Nanobody variants against hemerythrin

The target is hemerythrin from Gammaproteobacteria: MPGSAEKKPLLLLGYDPIDEDHRDFMAIIEDIMGVDNVGFATMFEALLSHTEAHFERENKLMEASGYPAMGEHRGEHARVMGEFKQFHQRVKRGLIPFGRAFVAERLLPWFELHITTMDAALAAHLRASHH

The starting nanobody, numbered sequentially along its chain, is: DVQLVESGGGLVQPGGSLRLSCAASGFTSRIRMMGWFRQAPGKEREFIGSIYVSRGSTFYAVSEKGRFTISRDNSKNTLYLQMNSLRPEDTAVYYCAAWVKALSGTLSLYWGQGTLVTVSS

The two are predicted to dock like this:
């Protein structure tokens, strides 16, 4: 497609519970990029809340299915949540540009890599084990 | 313009239950997400949870321990908060919020006036 700039479509992994969470994550990401400063802090908290719930759901699926790489995957979730919560404190103090930078420069790039690598491997495992 | 009116607050004993409602009116077709917040005396406003209107996906604060359930009646444009096993520390003014998408694509946040919940023996 010559000369056309397109937003990368969300990679669907073929496992509905994870794909639905990823769609919700991207919906919040798209909206938060367009929210004004007055509403940013509350949308940031909603994104944090979704991300933590999503990680917990994946952690439970990994445990229930006996996923061999569970330790590494859960460790990455914990690392990201720690960083997210640190930036949330800055957002709560009104330091909105820090929150915007976190979402655009840290969280979104990490998410795009995470779904194509670690979550893709998990989804394949879950489909093979019929979970 | 969107208007949000909360109701259902009041005095309840510890361990009791209460259901809050938030009626949305005005340009409700542009509401993307609705949510509940609360503010206890002397504390900052605290996120409880939210729901996406189109998909019905719910998101709860990390600190939420499963005592509260958010739901929405699309036909009535009404958001609900079911609160169970209430404790004195749940005493707060509870606020409904909506994120509304303007034609420009900008999301604007609207608040209700709040409803007081008091948990006391």
């Amino acid at each position: 497609m010559p000369g056309s700039a397109e937003k990368k479509p969300l990679l669907l992994l073929g496992y509905d519970p994870i794909d639905e969470d990823h769609r919700d994550f991207m919906a919040i990401i798209e909206d938060i990029m367009g929210v004004d400063n007055v509403g940013f802090a509350t949308m940031f908290e909603a994104l944090l809340s979704h991300t933590e719930a999503h990680f917990e759901r994946e952690n439970k699926l990994m445990e229930a299915s006996g996923y061999p790489a569970m330790g590494e995957h859960r460790g990455e979730h914990a690392r990201v949540m720690g960083e997210f919560k640190q930036f949330h404190q800055r957002v709560k103090r009104g330091l909105i540009p820090f929150g915007r930078a976190f979402v655009a420069e840290r969280l979104l790039p990490w998410f795009e890599l995470h779904i194509t690598t670690m979550d893709a491997a998990l989804a394949a495992h879950l489909r093979a084990s019929h979970h | 313009d969107v208007q949000l009116v909360e109701s259902g607050g009041g005095l309840v004993q510890p361990g009791g239950s209460l259901r809050l409602s938030c009626a949305a009116s005005g340009f409700t077709s542009r509401i993307r997400m609705m949510g509940w917040f609360r503010q206890a005396p002397g504390k900052e406003r605290e996120f409880i949870g939210s729901i996406y209107v189109s998909r019905g996906s719910t998101f709860y604060a990390v600190s939420e321990k499963g005592r509260f359930t958010i739901s929405r009646d699309n036909s009535k444009n009404t958001l609900y908060l079911q609160m169970n096993s209430l404790r004195p520390e749940d005493t707060a003014v509870y606020y409904c919020a909506a994120w509304v998408k303007a034609l420009s694509g900008t999301l604007s946040l609207y608040w209700g006036q709040g409803t007081l919940v008091t948990v006391s023996s």

All structures and binding effects described here are inferred by computation rather than observed.

Round 1 tries Y52W, and honestly, the mutant looks like a step backward in the prediction. Binder Y52, in CDR2, rests against target A27 and I28 and hydrogen bonds to D31. The tryptophan variant cannot be placed reliably on the target, so blaming its bulk or the missing hydroxyl is only an inference. The starting design remains the running best.

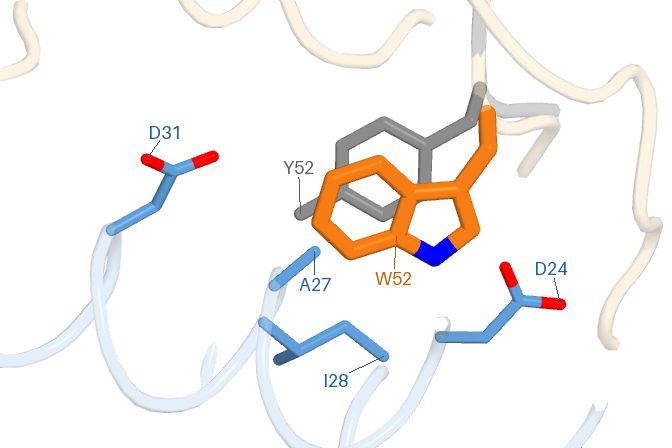
Y52W beside target D24, A27, I28 and D31, with the old side chain in gray, the new one in orange and target residues in blue. These views use one predicted model apiece and draw its polar contacts as dashes; a bond that most other predictions lack is treated as absent in the text.

In round 2, predicted binding, given L107E, drops sharply. Binder L107, in CDR3, lies against target D31, V35 and M43, and its backbone hydrogen bonds to that of G34. The variant has no dependable bound structure, but a carboxylate probably suits neither the acidic D31 nor the two hydrophobic side chains. Leucine stays.

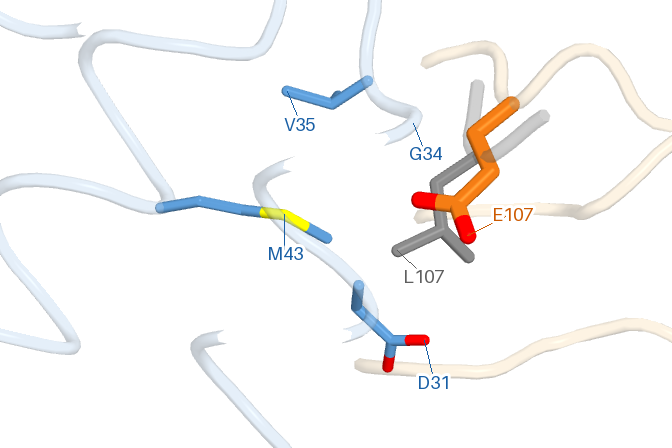
L107E with target D31, G34, V35 and M43.

If W99F is introduced, as in round 3, the computed verdict is a large improvement. Tryptophan at this CDR3 position contacts target T42 and M43; phenylalanine keeps both and adds V35 and G39. The smaller ring may seat more closely against the helix, where glycine leaves room. Elsewhere, binder F47 gains contact with target S49, and binder M33 loses target M43. W99F becomes the running best.

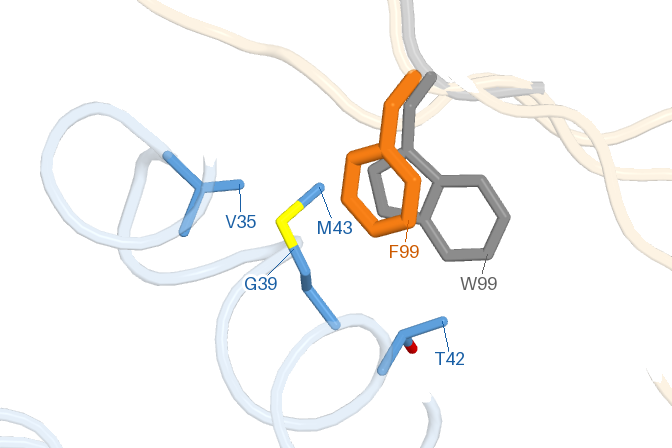
W99F with target V35, G39, T42 and M43.

Round 4 returns to Y52W: were the running best to take it on, predicted binding would be about the same. Tyrosine touches target A27 and I28 and hydrogen bonds to D31 and the A27 backbone. Tryptophan instead packs against I28, D31 and M43, perhaps offsetting the lost bonds. The change is not kept, but the contrast with round 1 shows that its effect depends on the rest of the binder.

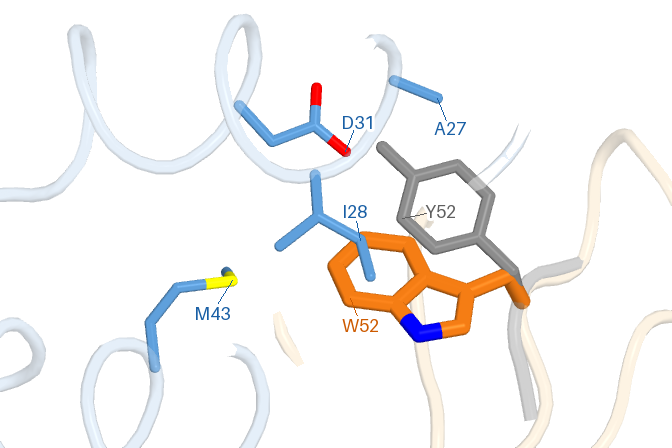
Y52W with target A27, I28, D31 and M43.

Round 5 tries F59N/F99Q, which looks like a long step backward in the model. Binder F59, in CDR2, covers target D24, I28 and H50, while binder F99 covers target V35, G39, T42 and M43. With both rings replaced by polar amides, no convincing complex emerges. Lost hydrophobic packing is the likely cause, though the two changes cannot be separated. Both phenylalanines stay.

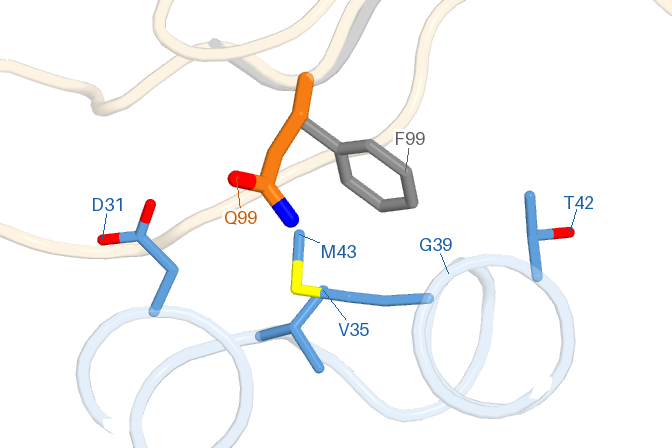
F99Q laid onto the earlier design's pose, with target D31, V35, G39, T42 and M43.

In round 6, modelled binding, given Y52Q/L107I, rises. Binder Q52 touches only target A27, giving up the tyrosine's hydrogen bonds and its contact with I28. Binder I107 retains the leucine's packing on target D31 and V35 and its backbone bonds to G34 and D36, and now also presses against G34. Binder R32 adds packing on target D31. A closer fit here may outweigh the losses at position 52, but neither change is tested alone. Both enter the running best.

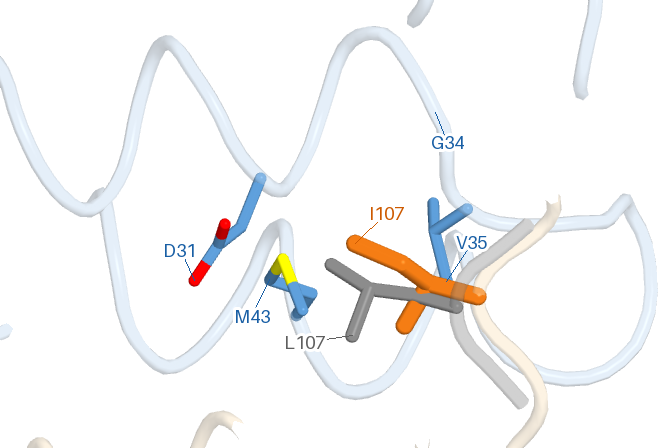
L107I with target D31, G34, V35 and M43.

If R32N/T106Y is introduced in round 7, the predicted verdict is severe impairment. Binder R32, in CDR1, forms a salt bridge with target D31, whereas asparagine offers a neutral hydrogen bond. In CDR3, binder T106 only grazes target G34 and D36, and tyrosine leans on D36. Binder S108 meanwhile loses its hydrogen bond to target D36, and binder L109 its contact with target T42. The lost charge pair, a disturbed CDR3 or both could be responsible. Neither change is kept.

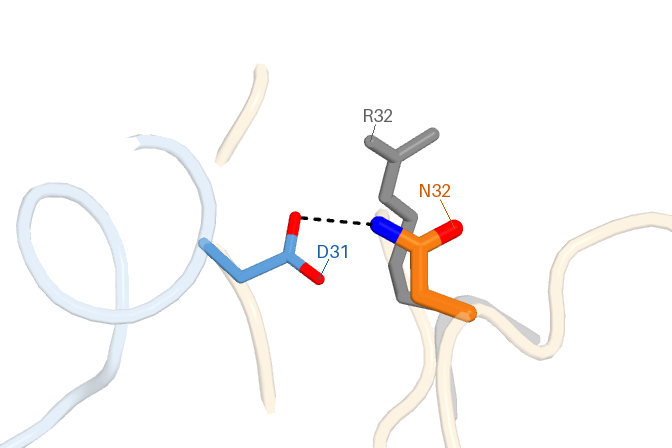
R32N with target D31.

Were the binder to take on R32H/M33Y, the pair in round 8, the expected result would be a loss of binding. Histidine hardly reaches target D31, and the salt bridge disappears. Next door in CDR1, a methionine that just brushes target I28 becomes a tyrosine that contacts I28, D31 and M43 and hydrogen bonds to D31. Binder F47 also gains a backbone hydrogen bond to target E45. These additions apparently do not make up for the arginine, and the running best stands.

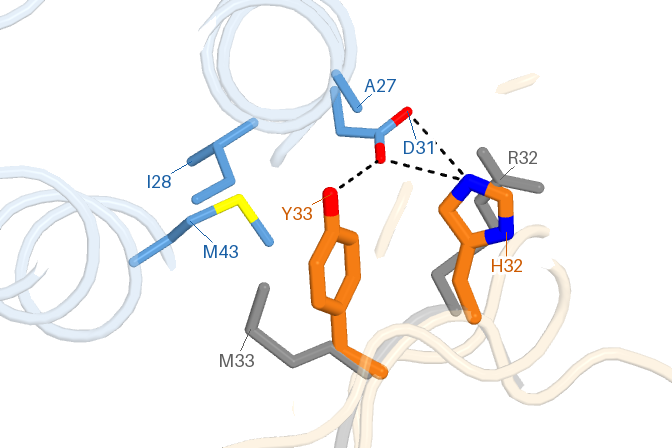
R32H/M33Y with target A27, I28, D31 and M43.

Round 9 tries R32Y/S108K, and honestly, the prediction looks like a major setback. The pair removes the binder's salt bridge to target D31 and the CDR3 serine that hydrogen bonds to target D36. Lysine could in principle pair with that aspartate, but there is no trustworthy model of the complex to show it. Both changes are dropped.

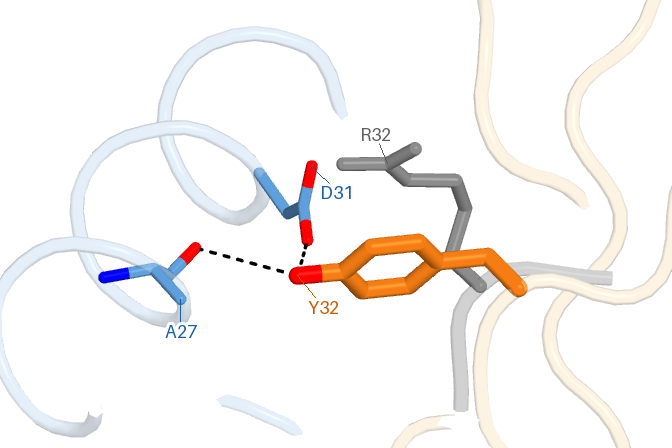
R32Y with target A27 and D31.

In round 10, computed binding, given F99Y, drops. Tyrosine preserves the ring's contacts with target V35, G39, T42 and M43 and adds hydrogen bonds to the backbone of G39 and M43, so the contacts alone do not explain the loss. Possibly stripping water from the hydroxyl costs more than those bonds return. Binder F99 stays.

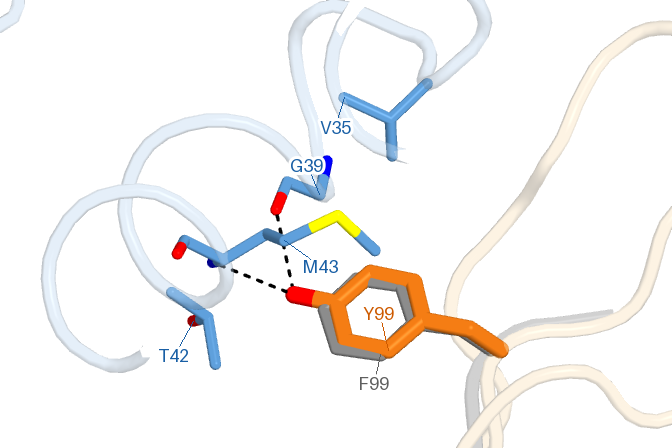
F99Y with target V35, G39, T42 and M43.

If F59Y is introduced in round 11, the verdict for predicted binding is essentially no change. Phenylalanine sits against target D24, I28 and H50; tyrosine hydrogen bonds to D24 and H50 and packs against H50 and A53. This more polar patch seems to accept a hydroxyl, trading some packing for hydrogen bonds. The running best keeps F59.

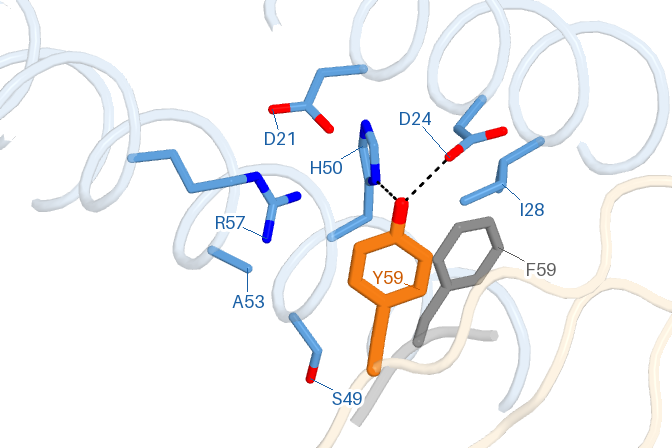
F59Y among target residues including D24, I28, H50 and A53.

Were the binder to take on S57K/I107D in round 12, the modelled result would be a heavy loss of binding. Binder S57, in CDR2, hydrogen bonds to target D24, and binder I107 fits against target D31, G34 and V35. The variant's position on the target is uncertain. Lysine may be too long for the serine's place, and aspartate would bring a negative charge close to D31. Neither is carried forward.

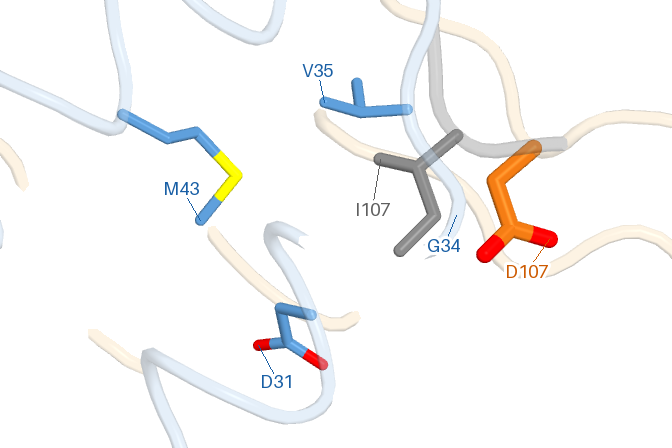
I107D with target D31, G34, V35 and M43.

Round 13 tries R55K/L109Y, which looks like a big step backward in the calculation. Binder R55, in CDR2, forms salt bridges with target E20 and D24 despite lying near the positive R23. Binder L109, in CDR3, rests on target G39 and T42. No reliable complex is found. Lysine may span two acids less well than arginine does, or tyrosine may crowd the helix. The running best is unchanged.

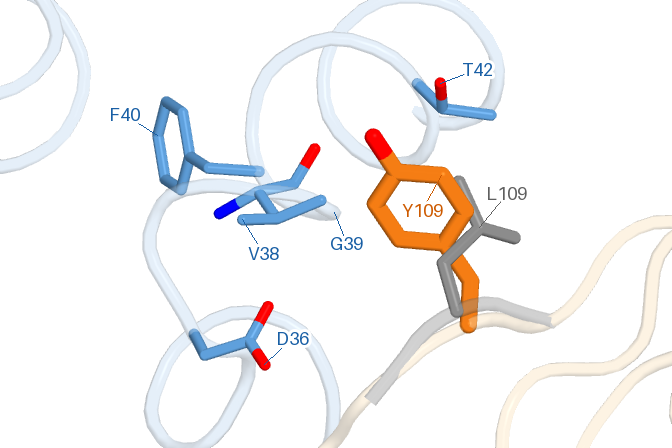
L109Y laid onto the earlier design's pose, with target D36, V38, G39, F40 and T42.

In round 14, predicted binding, given I107D alone, falls steeply. The isoleucine that packs against target D31, G34 and V35 is gone, and the binder finds no well-defined placement. This change is thus enough for a large loss without the S57K of round 12. Together with L107E, it suggests that this patch disfavors acidic side chains. Isoleucine stays.

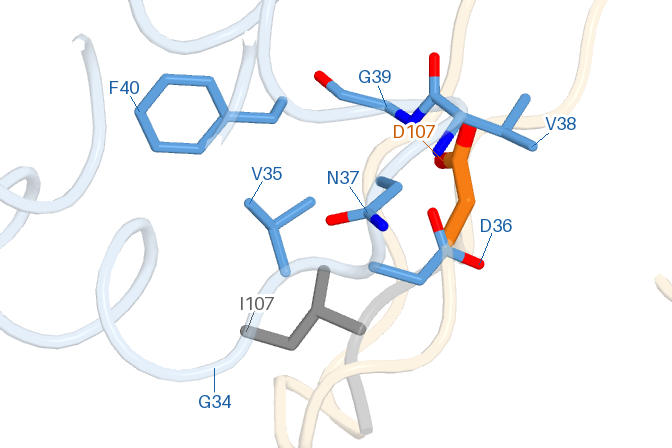
I107D laid onto the earlier design's pose, with target residues G34 through F40.

If S57K/F99Y is introduced in round 15, the computed verdict is strong impairment. Binder K57 touches target D24 without the serine's hydrogen bond, and comes close to the like charge of the target's R57. Binder Y99 makes the same contacts as in round 10. The loss is larger than with F99Y alone, suggesting that lysine adds its own cost through the lost bond or repulsion. Neither change is kept.

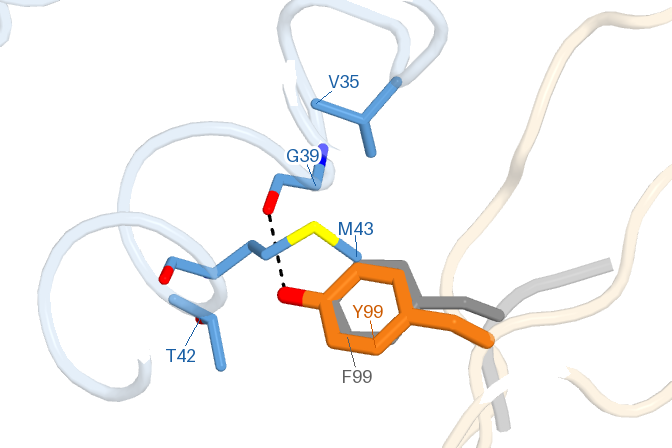
F99Y with target V35, G39, T42 and M43.

Were the binder to take on Q52I/T106R in round 16, the predicted result would be an improvement in binding. Where glutamine touches only target A27, isoleucine meets D24, A27 and I28. Binder R106 lies against target D36, which threonine scarcely reaches; the opposite charges may help, though no salt bridge appears. Binder F47 gains a backbone hydrogen bond to target E45, binder V62 meets target A53, and binder F59 trades target D24 for A46. The gain cannot be assigned to either change alone, and both join the running best.

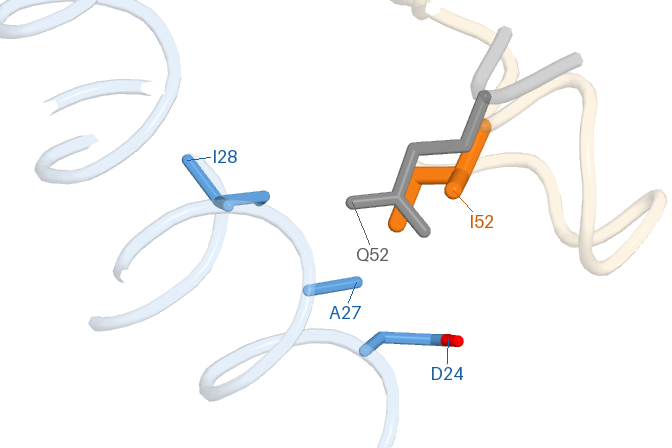
Q52I with target D24, A27 and I28.

Round 17 tries I107R, and honestly, the modelled mutant looks far worse. Arginine might seem a natural partner for target D31, but it replaces the isoleucine's compact packing on D31, G34 and V35, and no credible bound arrangement results. Since both charges fare badly here, the site probably needs a modestly sized hydrophobic residue. Binder I107 is retained.

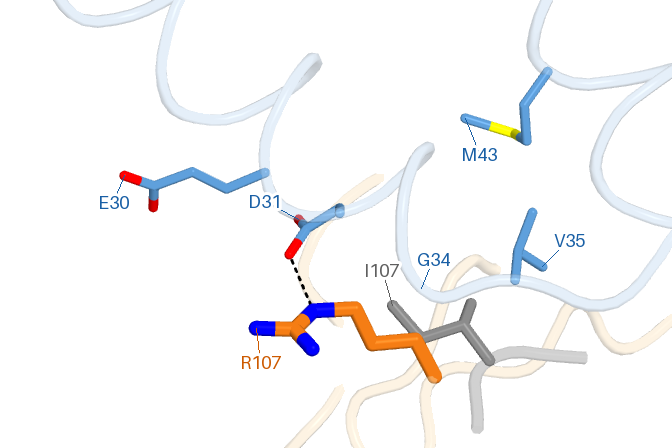
I107R with target E30, D31, G34, V35 and M43.

In round 18, expected binding, given M33W/F99Q, drops greatly. Binder M33 makes only glancing contact with target A46, while binder F99 packs against target V35, G39, T42 and M43. The variant cannot be positioned with confidence. Losing the ring is a plausible cause, as in round 5, but the bulky tryptophan may contribute. Both changes are set aside.

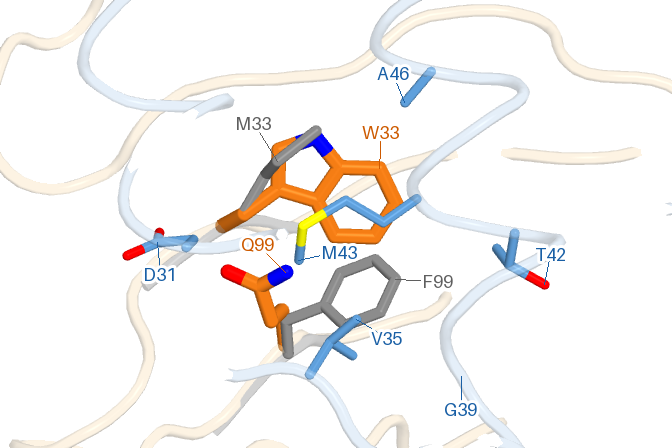
M33W/F99Q laid onto the earlier design's pose, with target D31, V35, G39, T42, M43 and A46.

The best design overall comes from round 16 and differs from the start by Y52I/W99F/T106R/L107I. It is predicted to bind far better than the start, with a confidently modelled interface. Its sequence is: DVQLVESGGGLVQPGGSLRLSCAASGFTSRIRMMGWFRQAPGKEREFIGSIIVSRGSTFYAVSEKGRFTISRDNSKNTLYLQMNSLRPEDTAVYYCAAFVKALSGRISLYWGQGTLVTVSS

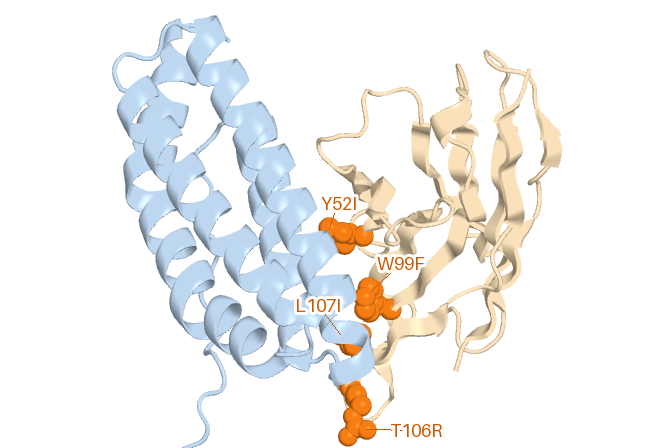
The whole final complex, with the target in pale blue, the binder in pale orange and side chains that differ from the start as orange spheres.

For this target, the predictions favor compact hydrophobic side chains in CDR3, with basic and polar partners for the surrounding acids. The clearest preferences are at binder position 99, where phenylalanine beats tryptophan and tyrosine against target V35, G39, T42 and M43, and position 107, where isoleucine or leucine suits target D31 and V35. Binder position 59 accepts phenylalanine or tyrosine, and I52 and R106 are favored as a pair. The untested framework residues F37, F47, V62 and W111 add packing, and binder E44 pairs with target K92.

On the evidence of paired changes only, the predictions also favor keeping binder R32 for target D31, binder R55 for target E20 and D24, the binder's small S57 and S108 for target D24 and D36 respectively, and binder L109 on target G39 and T42. They argue against either charge at binder position 107, polar groups at 99, lysine at 57, and giving up a salt bridge merely to add contacts.